The surface covered by the starting antibody Fv lay across loops and strands of a DUF551 domain-containing protein. It included a lysine-bearing loop near the N terminus, a partly hydrophobic patch and a second loop carrying an arginine. Every structure here, and every gain, loss or neutral effect, was estimated by computer rather than measured.

Target sequence: MNKWISVKNKLPPKNVTVIGKFPSMYRNVPYHVSDCHYDGAWKMHGNDSVHDTYANDPVAWQPMEDSDDHTD

Starting Fv: VH: EVQLVESGGGLIQPGGSLRLSCSASEFTLSKHAMTWVRQAPGKGLEWVSIIWAVGITKYADSVKGRFSISRDDSRNTLYLQMNSLRAEDTAVYYCAREIEKTDDDYFSDALDIWGQGTMVTVSS VL: QSALTQPPSASGSPGQSVTISCTGTRSVIGNYPPDSWYQQHPGKAPKLIISEDNKRPSGVPARFSGSKSGNRASLTVSGLQTEDEADYYCSSVDGNQNSPVFGTGTKVTVL

In silico complex, binder last:
């Protein structure tokens, strides 16, 4: 598992799918972890109903596990 | 020693402009998220603005469109440009540095280094 | 926007313990439980005394301890000393701004 990278310190390459950590709009609701990308704005991939509970922007990201770029 | 020193405060009339400076010593300011926090006399702490290491800026709603945070990397100095000043902007203004986190799964905006503050008074 | 709520004051005699609560309220913008505490003596800048829930920066006495449960954080000052008389602020992360949010402040008096 890669470590989380703060969006304050580094942004991912534009239009590369990464894993984002999205805070809840409510206290005591856990983070949502989801695929996303950055192109000047963050875009969470997946179900629209998640946006009612979680922030639009992540606080941290990590590279995808590289199933397409895997080395044994 | 690691240090922040604010300057540029003073007495200004409503509608006026003022630029605050915050000089950093013994760390590279542009590698950290840097924050302005203000405190009106007898009141609590209020976040004003932040500039991230990547250069993204954010503002409290009360100052959006009037205040601008910036930095000059060659001078290792943070700035707050304050325009269209109002009486409610009267406060001590602190610059502060965001802490290096010890747990990479943790998300904290804790501020570990503060300047001494500079007083801004907006009065007719 | 919701603030972090603290009691306005707390007091104790030298050698006693004082516990200050900090309770988050629901926000339109996502937020985390309070995770840090600042001490401010009159006329001075705030000083970070607890970060990441319970970690003390170098130079902060061990009598300061932090804890949390849910959306509530607590600062305990044990073995209270006269120099502990100060204002104390909790803070959290505003998840939408990714920026600090400060509590309402607690004035601690040493009797």
């Amino acid at each position: 598992m890669n470590k989380w990278i703060s969006v304050k310190n580094k942004l991912p390459p534009k239009n590369v799918t990464v894993i984002g950590k999205f805070p809840s709009m409510y206290r005591n609701v856990p983070y949502h972890v989801s695929d996303c990308h950055y192109d000047g704005a963050w875009k969470m991939h997946g179900n629209d109903s998640v946006h009612d509970t979680y922030a639009n922007d992540p606080v941290a990201w990590q590279p995808m596990e590289d199933s397409d770029d895997h080395t044994d | 020693e690691v240090q922040l020193v604010e300057s540029g405060g003073g007495l200004i009339q409503p509608g006026g402009s003022l630029r605050l400076s915050c000089s950093a010593s013994e760390f590279t300011l542009s590698k950290h998220a840097m924050t302005w926090v203000r405190q009106a006399p007898g009141k609590g702490l209020e976040w004003v603005s932040i500039i991230w290491a990547v250069g993204i800026t954010k503002y409290a709603d009360s100052v959006k469109g009037r205040f601008s945070i910036s930095r000059d990397d060659s001078r290792n100095t943070l700035y707050l440009q304050m325009n269209s000043l109002r009486a409610e902007d009267t406060a001590v203004y602190y610059c502060a540095r965001e802490i290096e986190k010890t747990d990479d799964d943790y998300f904290s905006d804790a501020l570990d280094i503060w300047g001494q503050g500079t007083m801004v008074t907006v009065s007719s | 926007q919701s603030a972090l709520t603290q009691p306005p004051s707390a007091s104790g005699s030298p050698g006693q313990s004082v516990t200050i609560s900090c309770t988050g309220t629901r926000s339109v913008i996502g937020n985390y439980p309070p995770d840090s505490w600042y001490q401010q003596h009159p006329g001075k800048a705030p000083k970070l005394i607890i970060s990441e829930d319970n970690k003390r920066p170098s130079g902060v006495p061990a009598r300061f301890s932090g804890s949390k449960s849910g959306n509530r954080a607590s600062l305990t000052v044990s073995g209270l000393q006269t120099e502990d008389e100060a204002d104390y602020y909790c803070s959290s992360v505003d998840g939408n701004q990714n920026s600090p949010v400060f509590g309402t402040g607690t004035k601690v008096t040493v009797l």

Binder residues carry H: (heavy) or L: (light) and are numbered sequentially along each chain; unprefixed residues belong to the target. Initially, H:Glu98 and H:Asp109 formed salt bridges with Lys8, H:Trp52 lay against it, and H:Ala53 and H:Val54 hydrogen-bonded to it backbone to backbone. H:Phe107 covered Lys21, Tyr31 and Val59. Each mutant was built on, and compared with, the incumbent, the best design so far.

H:p.Asp105Tyr/H:p.Phe107Asn/L:p.Tyr32Lys/L:p.Asn98Tyr was predicted to be damaging. The small, polar H:Asn107 abandoned the patch that phenylalanine had covered. L:Tyr98 reached Asp57 and Val59, but the binder shifted, bringing H:Lys101 near Lys8, where like charges may have repelled.

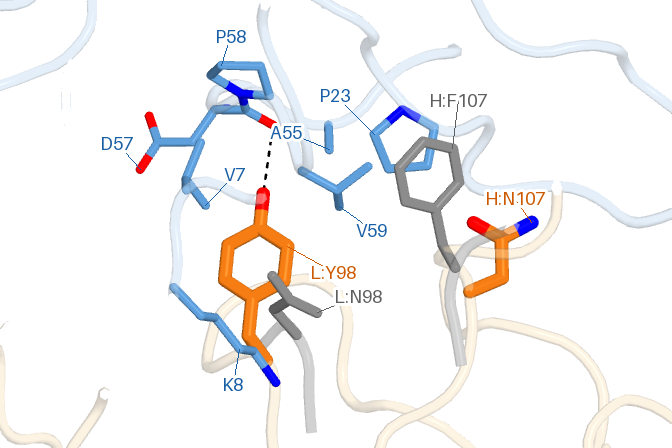
L:p.Asn98Tyr and H:p.Phe107Asn near Lys8, Asp57 and Val59, with old side chains gray, new ones orange and target residues blue. These views use one predicted model apiece and draw its polar contacts as dashes; some don't hold up in repeat predictions, and the text doesn't count them.

H:p.Trp52Leu/H:p.Ala53Trp/H:p.Phe107Trp/L:p.Asn31Met scored far below the incumbent. It could not be placed reliably, leaving its contacts unknown. Removing the ring beside Val7 and Lys8 while enlarging the neighboring alanine may have spoiled the fit around that loop.

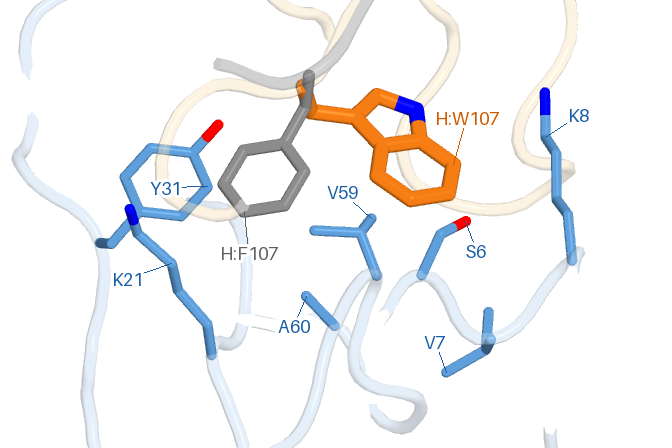
H:p.Phe107Trp overlaid on the earlier complex, near Lys21, Tyr31 and Val59.

H:p.Ala53Leu/L:p.Arg26Tyr/L:p.Gly95Glu was predicted to be severely damaging, with no dependable binding arrangement. A larger side chain at H:53 might have hindered the backbone's approach to Lys8, although placing a charge at L:95, beside Pro23, was another possible cause.

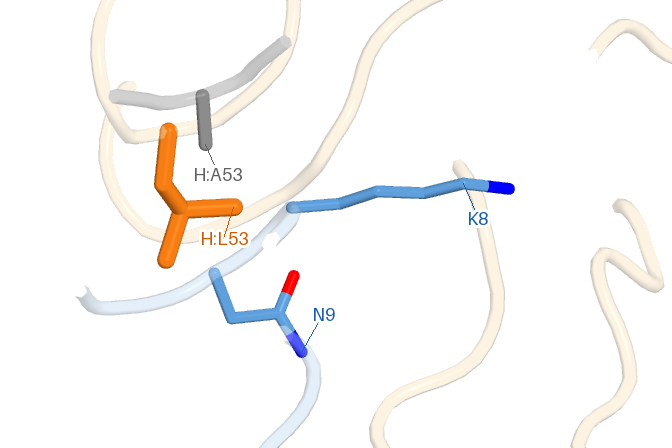
H:p.Ala53Leu beside Lys8 and Asn9.

H:p.Ile50Trp/L:p.Arg26Val/L:p.Tyr32Val/L:p.Pro34Tyr was predicted to be tolerated, scoring about level with the incumbent, which stayed. H:Trp50 pressed against Lys8 where isoleucine had only grazed it, while the light chain gave up the L:Tyr32 contact with Pro23 and a faint one with Arg27. Gain and loss may have canceled.

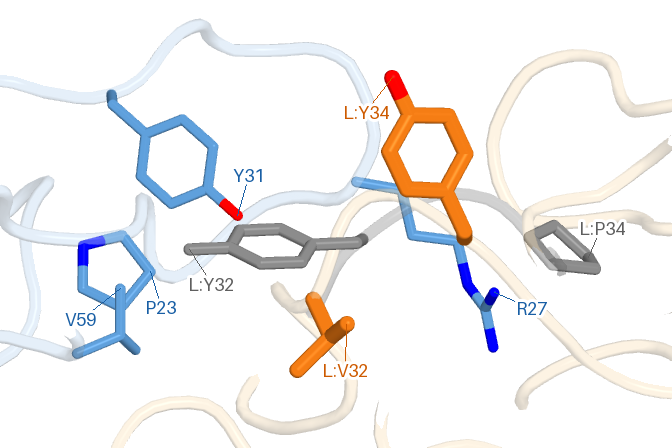
L:p.Tyr32Val and L:p.Pro34Tyr near Pro23 and Arg27.

For H:p.Ile56Phe/H:p.Phe107Arg/L:p.Asn98Gly, the predicted damage was large, and the binder's position was uncertain. Arginine replaced the ring covering Tyr31 and Val59 with a positive charge, plausibly a poor match so near Lys21 and Lys8.

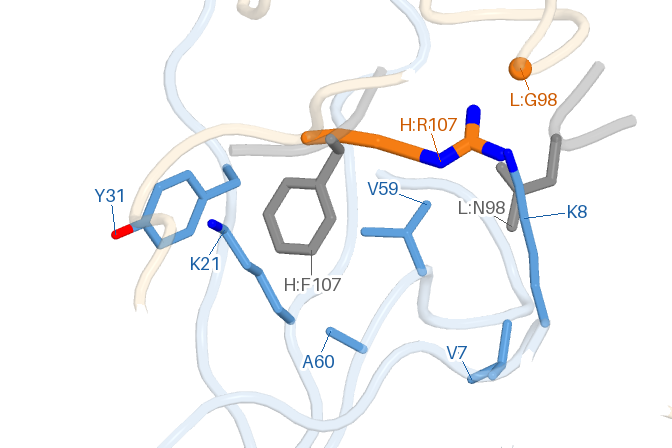
H:p.Phe107Arg and L:p.Asn98Gly near Lys8, Lys21, Tyr31 and Val59.

H:p.Trp52Leu/H:p.Asp104Ile/L:p.Asn98Asp also scored far below the incumbent and yielded no trustworthy complex. H:Asp104 and L:Asn98 had made only glancing contacts, so suspicion fell on the loss of the H:52 ring against Val7 and Lys8, though that mutation was never tested alone.

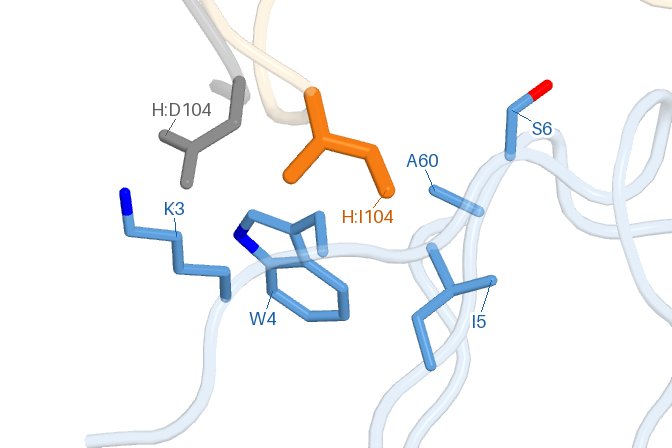
H:p.Asp104Ile overlaid on the earlier complex, near Lys3 and Trp4.

H:p.Thr102Ile/H:p.Phe107Tyr/L:p.Tyr32Gly/L:p.Gly95Tyr was predicted to be advantageous and became the incumbent. Where threonine had made no lasting contact, H:Ile102 nestled against Trp4, Ser6, Lys21 and Ala60. H:Tyr107 kept Tyr31 and Val59 covered. L:Tyr95 took over Pro23 from the former L:Tyr32, reached Val59 and hydrogen-bonded to Tyr31, while the L:Gly32 backbone bonded to Arg27. Hydrogen bonds also appeared from H:Glu100 to Ser6, H:Asp103 to Lys21 and H:Asp104 to Trp4. Broader coverage probably helped, but no single mutation could be credited.

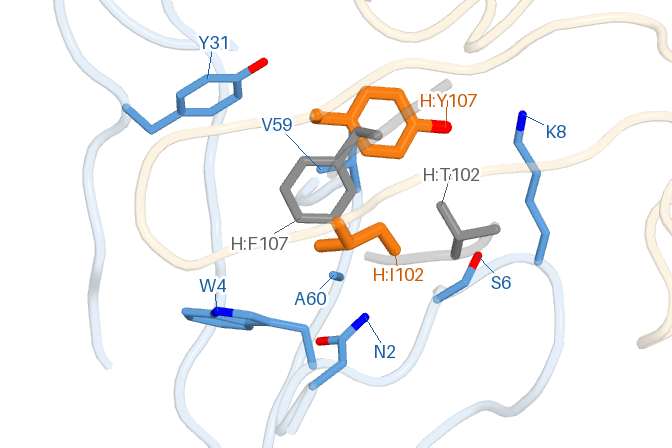
H:p.Phe107Tyr and H:p.Thr102Ile among Trp4, Ser6, Tyr31, Val59 and Ala60.

H:p.Asp104Ser/H:p.Tyr107Lys/H:p.Asp109Ser scored below this new incumbent. The serines forfeited hydrogen bonds to Trp4 and Lys21 and a salt bridge to Lys8, and H:Lys107 left Tyr31 and Val59 for Pro23. Removing acids and adding a base probably suited this lysine-bearing surface poorly.

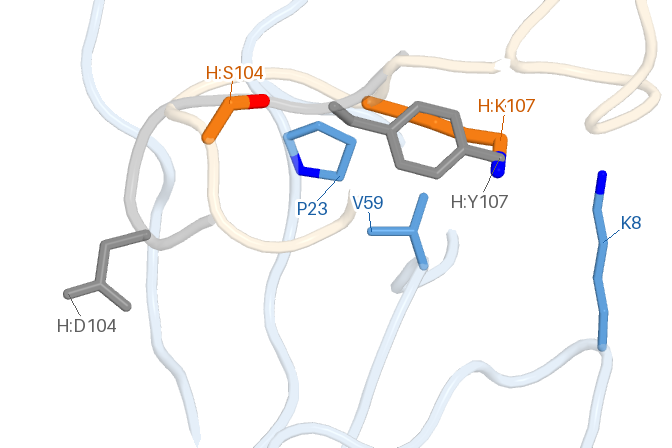
H:p.Tyr107Lys and H:p.Asp104Ser, with the old binder overlaid on the new complex, shown with Lys8, Pro23 and Val59.

Damage was also predicted for H:p.Tyr107Phe/L:p.Asn96Gln/L:p.Asn98Asp. H:Phe107 touched more of the target than tyrosine had, and L:Gln96 settled against Met25. However, L:Asp98 lost the asparagine's hydrogen bonds and packing with Lys8, despite its complementary charge, and H:Glu100 released Ser6. Those losses apparently outweighed the added packing.

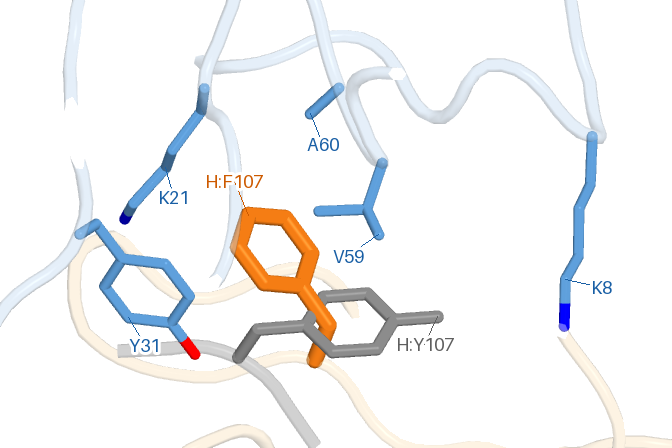
H:p.Tyr107Phe near Lys21, Tyr31, Val59 and Ala60.

H:p.Lys31Ala/H:p.Ile102Met/H:p.Tyr106Pro/L:p.Ser92Tyr scored below the incumbent. Methionine, though hydrophobic, retained none of the H:Ile102 contacts. H:Pro106 met Trp4, but the loop's hydrogen bonds to Trp4, Ser6 and Lys21 vanished, perhaps because proline constrained its backbone.

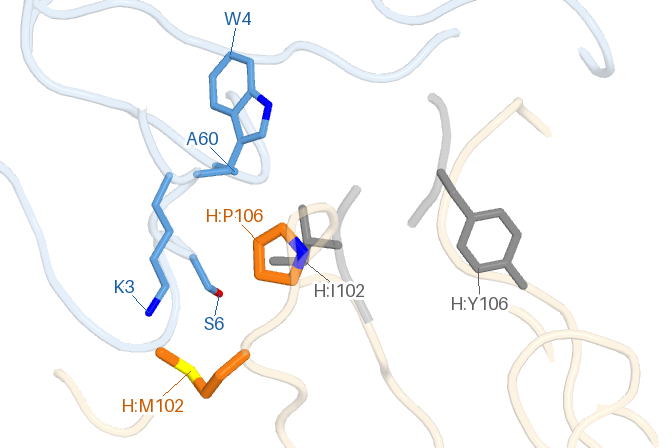
H:p.Ile102Met and H:p.Tyr106Pro, with the old binder overlaid on the new complex, near Trp4, Ser6 and Ala60.

H:p.Glu100Asn/H:p.Asp104Trp/L:p.Gly30Ser/L:p.Asn31Trp was predicted to be damaging. H:Asn100 hydrogen-bonded to Ser6 and Asn9 but, being neutral, could not keep the salt bridge to Lys8. H:Trp104 traded a hydrogen bond to Trp4 for packing against Trp4 and Val33, and L:Ser30 lost glycine's backbone bond to Met25. The added aromatic surface seemingly did not compensate.

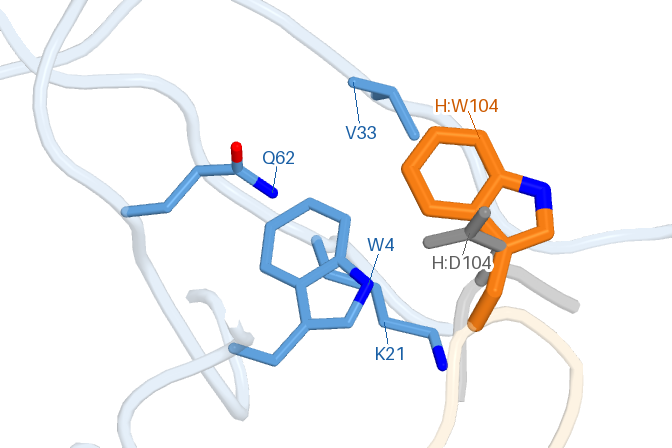
H:p.Asp104Trp beside Trp4, Lys21 and Val33.

H:p.Trp52Phe/H:p.Tyr106Ser/L:p.Asn98Leu scored above the incumbent and replaced it. H:Phe52 gave up Val7 but kept a ring against Lys8. L:Leu98 lost asparagine's side-chain hydrogen bond yet retained the backbone bond and packing with Lys8, whose long hydrocarbon stem can suit nonpolar neighbors. H:Ser106 gained a backbone bond to Tyr31, which tyrosine had merely brushed. The binder resettled, bringing H:Ile56 onto Leu11 and L:Pro33 and L:Pro34 to Arg27, while H:Ile102 and H:Asp104 released Trp4. The benefit may have come from this overall repositioning.

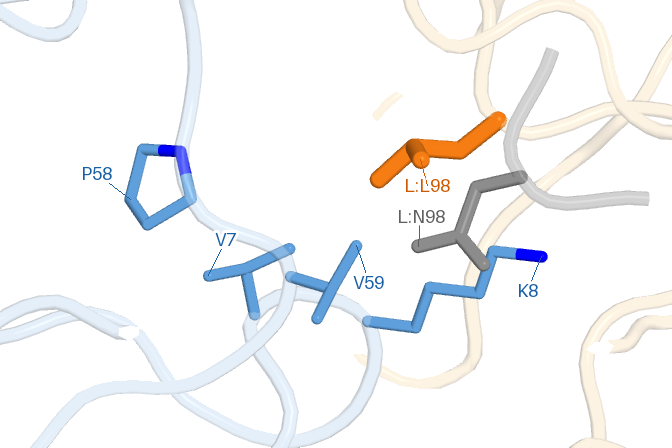
L:p.Asn98Leu near Val7, Lys8 and Val59.

H:p.Ile50Tyr/H:p.Phe52Trp/H:p.Val54His/L:p.Gly32Tyr was predicted to be strongly damaging. H:Trp52 regained Val7, but neither new tyrosine engaged the target. H:His54 bonded to the Val7 backbone while losing valine's backbone bond and packing with Lys8. Contacts with Leu11, Tyr31 and Arg27 were lost elsewhere, suggesting that a disturbed grip on Lys8 may have spread across the interface.

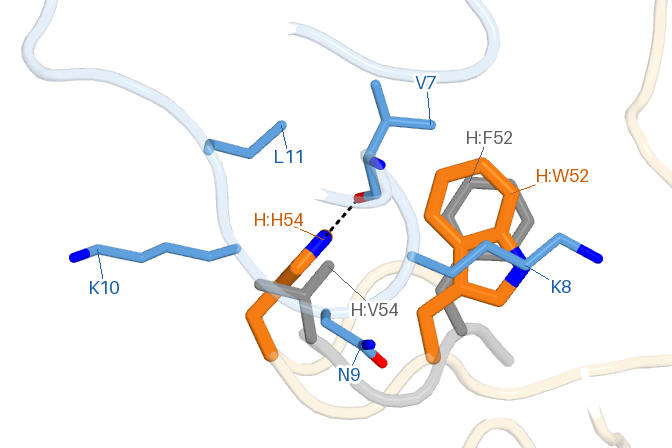
H:p.Val54His and H:p.Phe52Trp along the loop from Val7 to Leu11.

H:p.Phe52Asp/H:p.Asp103Met/L:p.Pro33Trp/L:p.Tyr95Asn scored far below the incumbent, and no credible placement emerged. It removed the ring against Lys8, the proline against Arg27 and the tyrosine that now lay on Pro23, Met25 and Ala55. Losing so much shape-matched surface was a plausible cause.

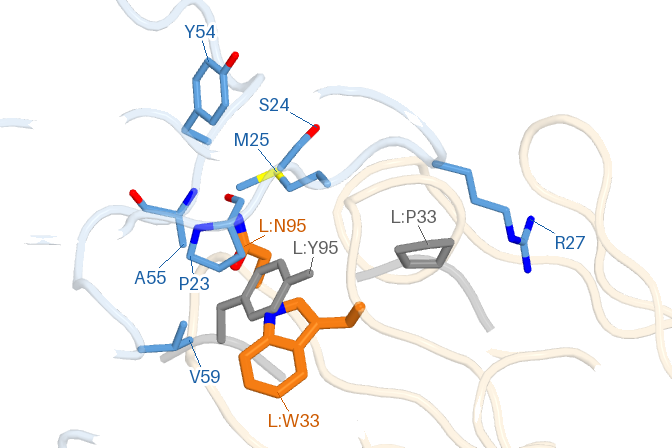
L:p.Tyr95Asn and L:p.Pro33Trp overlaid on the earlier complex, near Pro23, Met25, Arg27 and Ala55.

The prediction for H:p.Phe52Trp/H:p.Ile102Ser/L:p.Asn31Phe/L:p.Asp53Tyr was that it would be damaging. H:Ser102 lost isoleucine's contact with Ser6, and L:Tyr53 could not replace aspartate's salt bridge to Arg27. The binder moved, gaining light-chain contacts with Met25, Tyr26 and Val59 but shedding heavy-chain hydrogen bonds to Ser6 and Tyr31, apparently an unfavorable exchange.

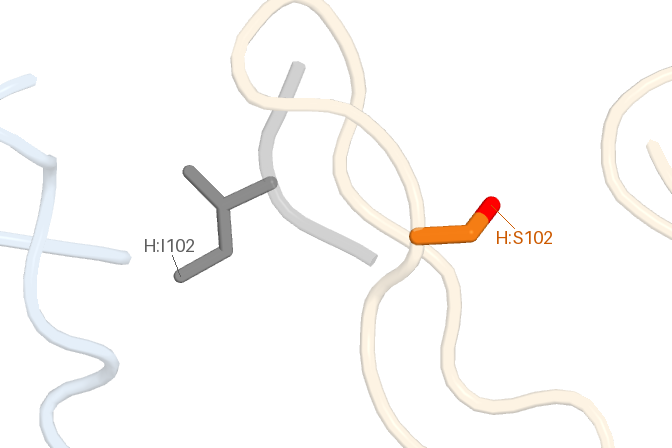
H:p.Ile102Ser, with the old binder overlaid on the new complex and no target residue close enough to draw.

H:p.Glu100Val/H:p.Tyr107Arg/L:p.Arg26Pro/L:p.Asn96Tyr scored below the incumbent. Valine had no polar side chain to bond with Ser6, and H:Arg107 lost tyrosine's hydrogen bond to Lys8 and its contact with Val59. L:Tyr96 reached Met25 as the binder shifted, but evidently this was not enough.

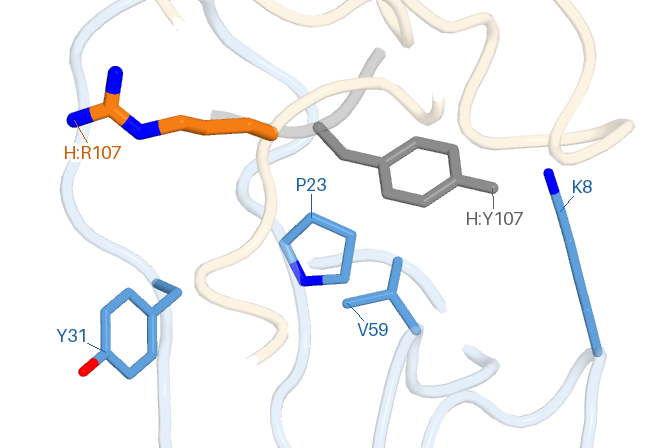
H:p.Tyr107Arg near Lys8, Tyr31 and Val59.

H:p.Ala53Tyr/H:p.Asp104Tyr/L:p.Tyr95Ser was predicted to be severely damaging and could not be positioned with confidence. It put bulk at H:53, where the backbone had met Lys8, and removed the L:95 ring from Pro23, Met25 and Ala55. Either change could have been responsible.

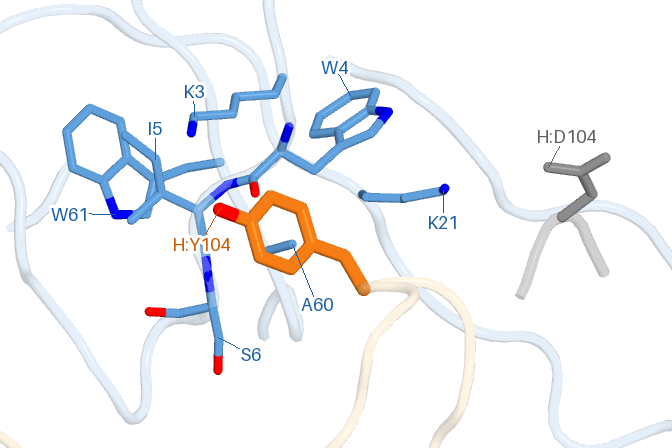
H:p.Asp104Tyr overlaid on the earlier complex, near Trp4, Ser6 and Lys21.

The best design overall was therefore H:p.Trp52Phe/H:p.Thr102Ile/H:p.Tyr106Ser/H:p.Phe107Tyr/L:p.Tyr32Gly/L:p.Gly95Tyr/L:p.Asn98Leu, which combined the two advantageous mutants. It scored far above the start, with a confidently predicted interface.

Final Fv: VH: EVQLVESGGGLIQPGGSLRLSCSASEFTLSKHAMTWVRQAPGKGLEWVSIIFAVGITKYADSVKGRFSISRDDSRNTLYLQMNSLRAEDTAVYYCAREIEKIDDDSYSDALDIWGQGTMVTVSS VL: QSALTQPPSASGSPGQSVTISCTGTRSVIGNGPPDSWYQQHPGKAPKLIISEDNKRPSGVPARFSGSKSGNRASLTVSGLQTEDEADYYCSSVDYNQLSPVFGTGTKVTVL

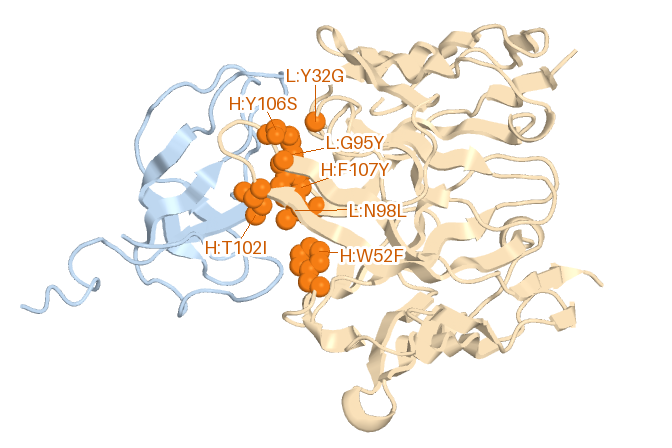
The whole final complex, with the target pale blue, the binder pale orange and side chains differing from the start as orange spheres.

The predictions favored, above all, enclosing Lys8: acids at H:98 and H:109 for its charge, an aromatic ring at H:52 and leucine at L:98 for its stem, and small H:Ala53 with H:Val54 for backbone pairing. Around that center they favored tyrosine at H:107 against Val59, tyrosine at L:95 over Pro23, Met25 and Ala55, and H:Glu100 and H:Ile102 beside Ser6. H:Ser106 supplied a backbone bond to Tyr31, while Arg27 was held by L:Asp53, L:Pro33 and light-chain backbone groups, some from the framework.

They disfavored mutants with bulk at H:53, a nonaromatic residue at H:52, a positive charge at H:107, a nonaromatic polar residue at L:95, or the loss of an acid paired with Lys8 or Arg27. Because mutations always came in groups, these preferences remained inferences, and actual binding was untested.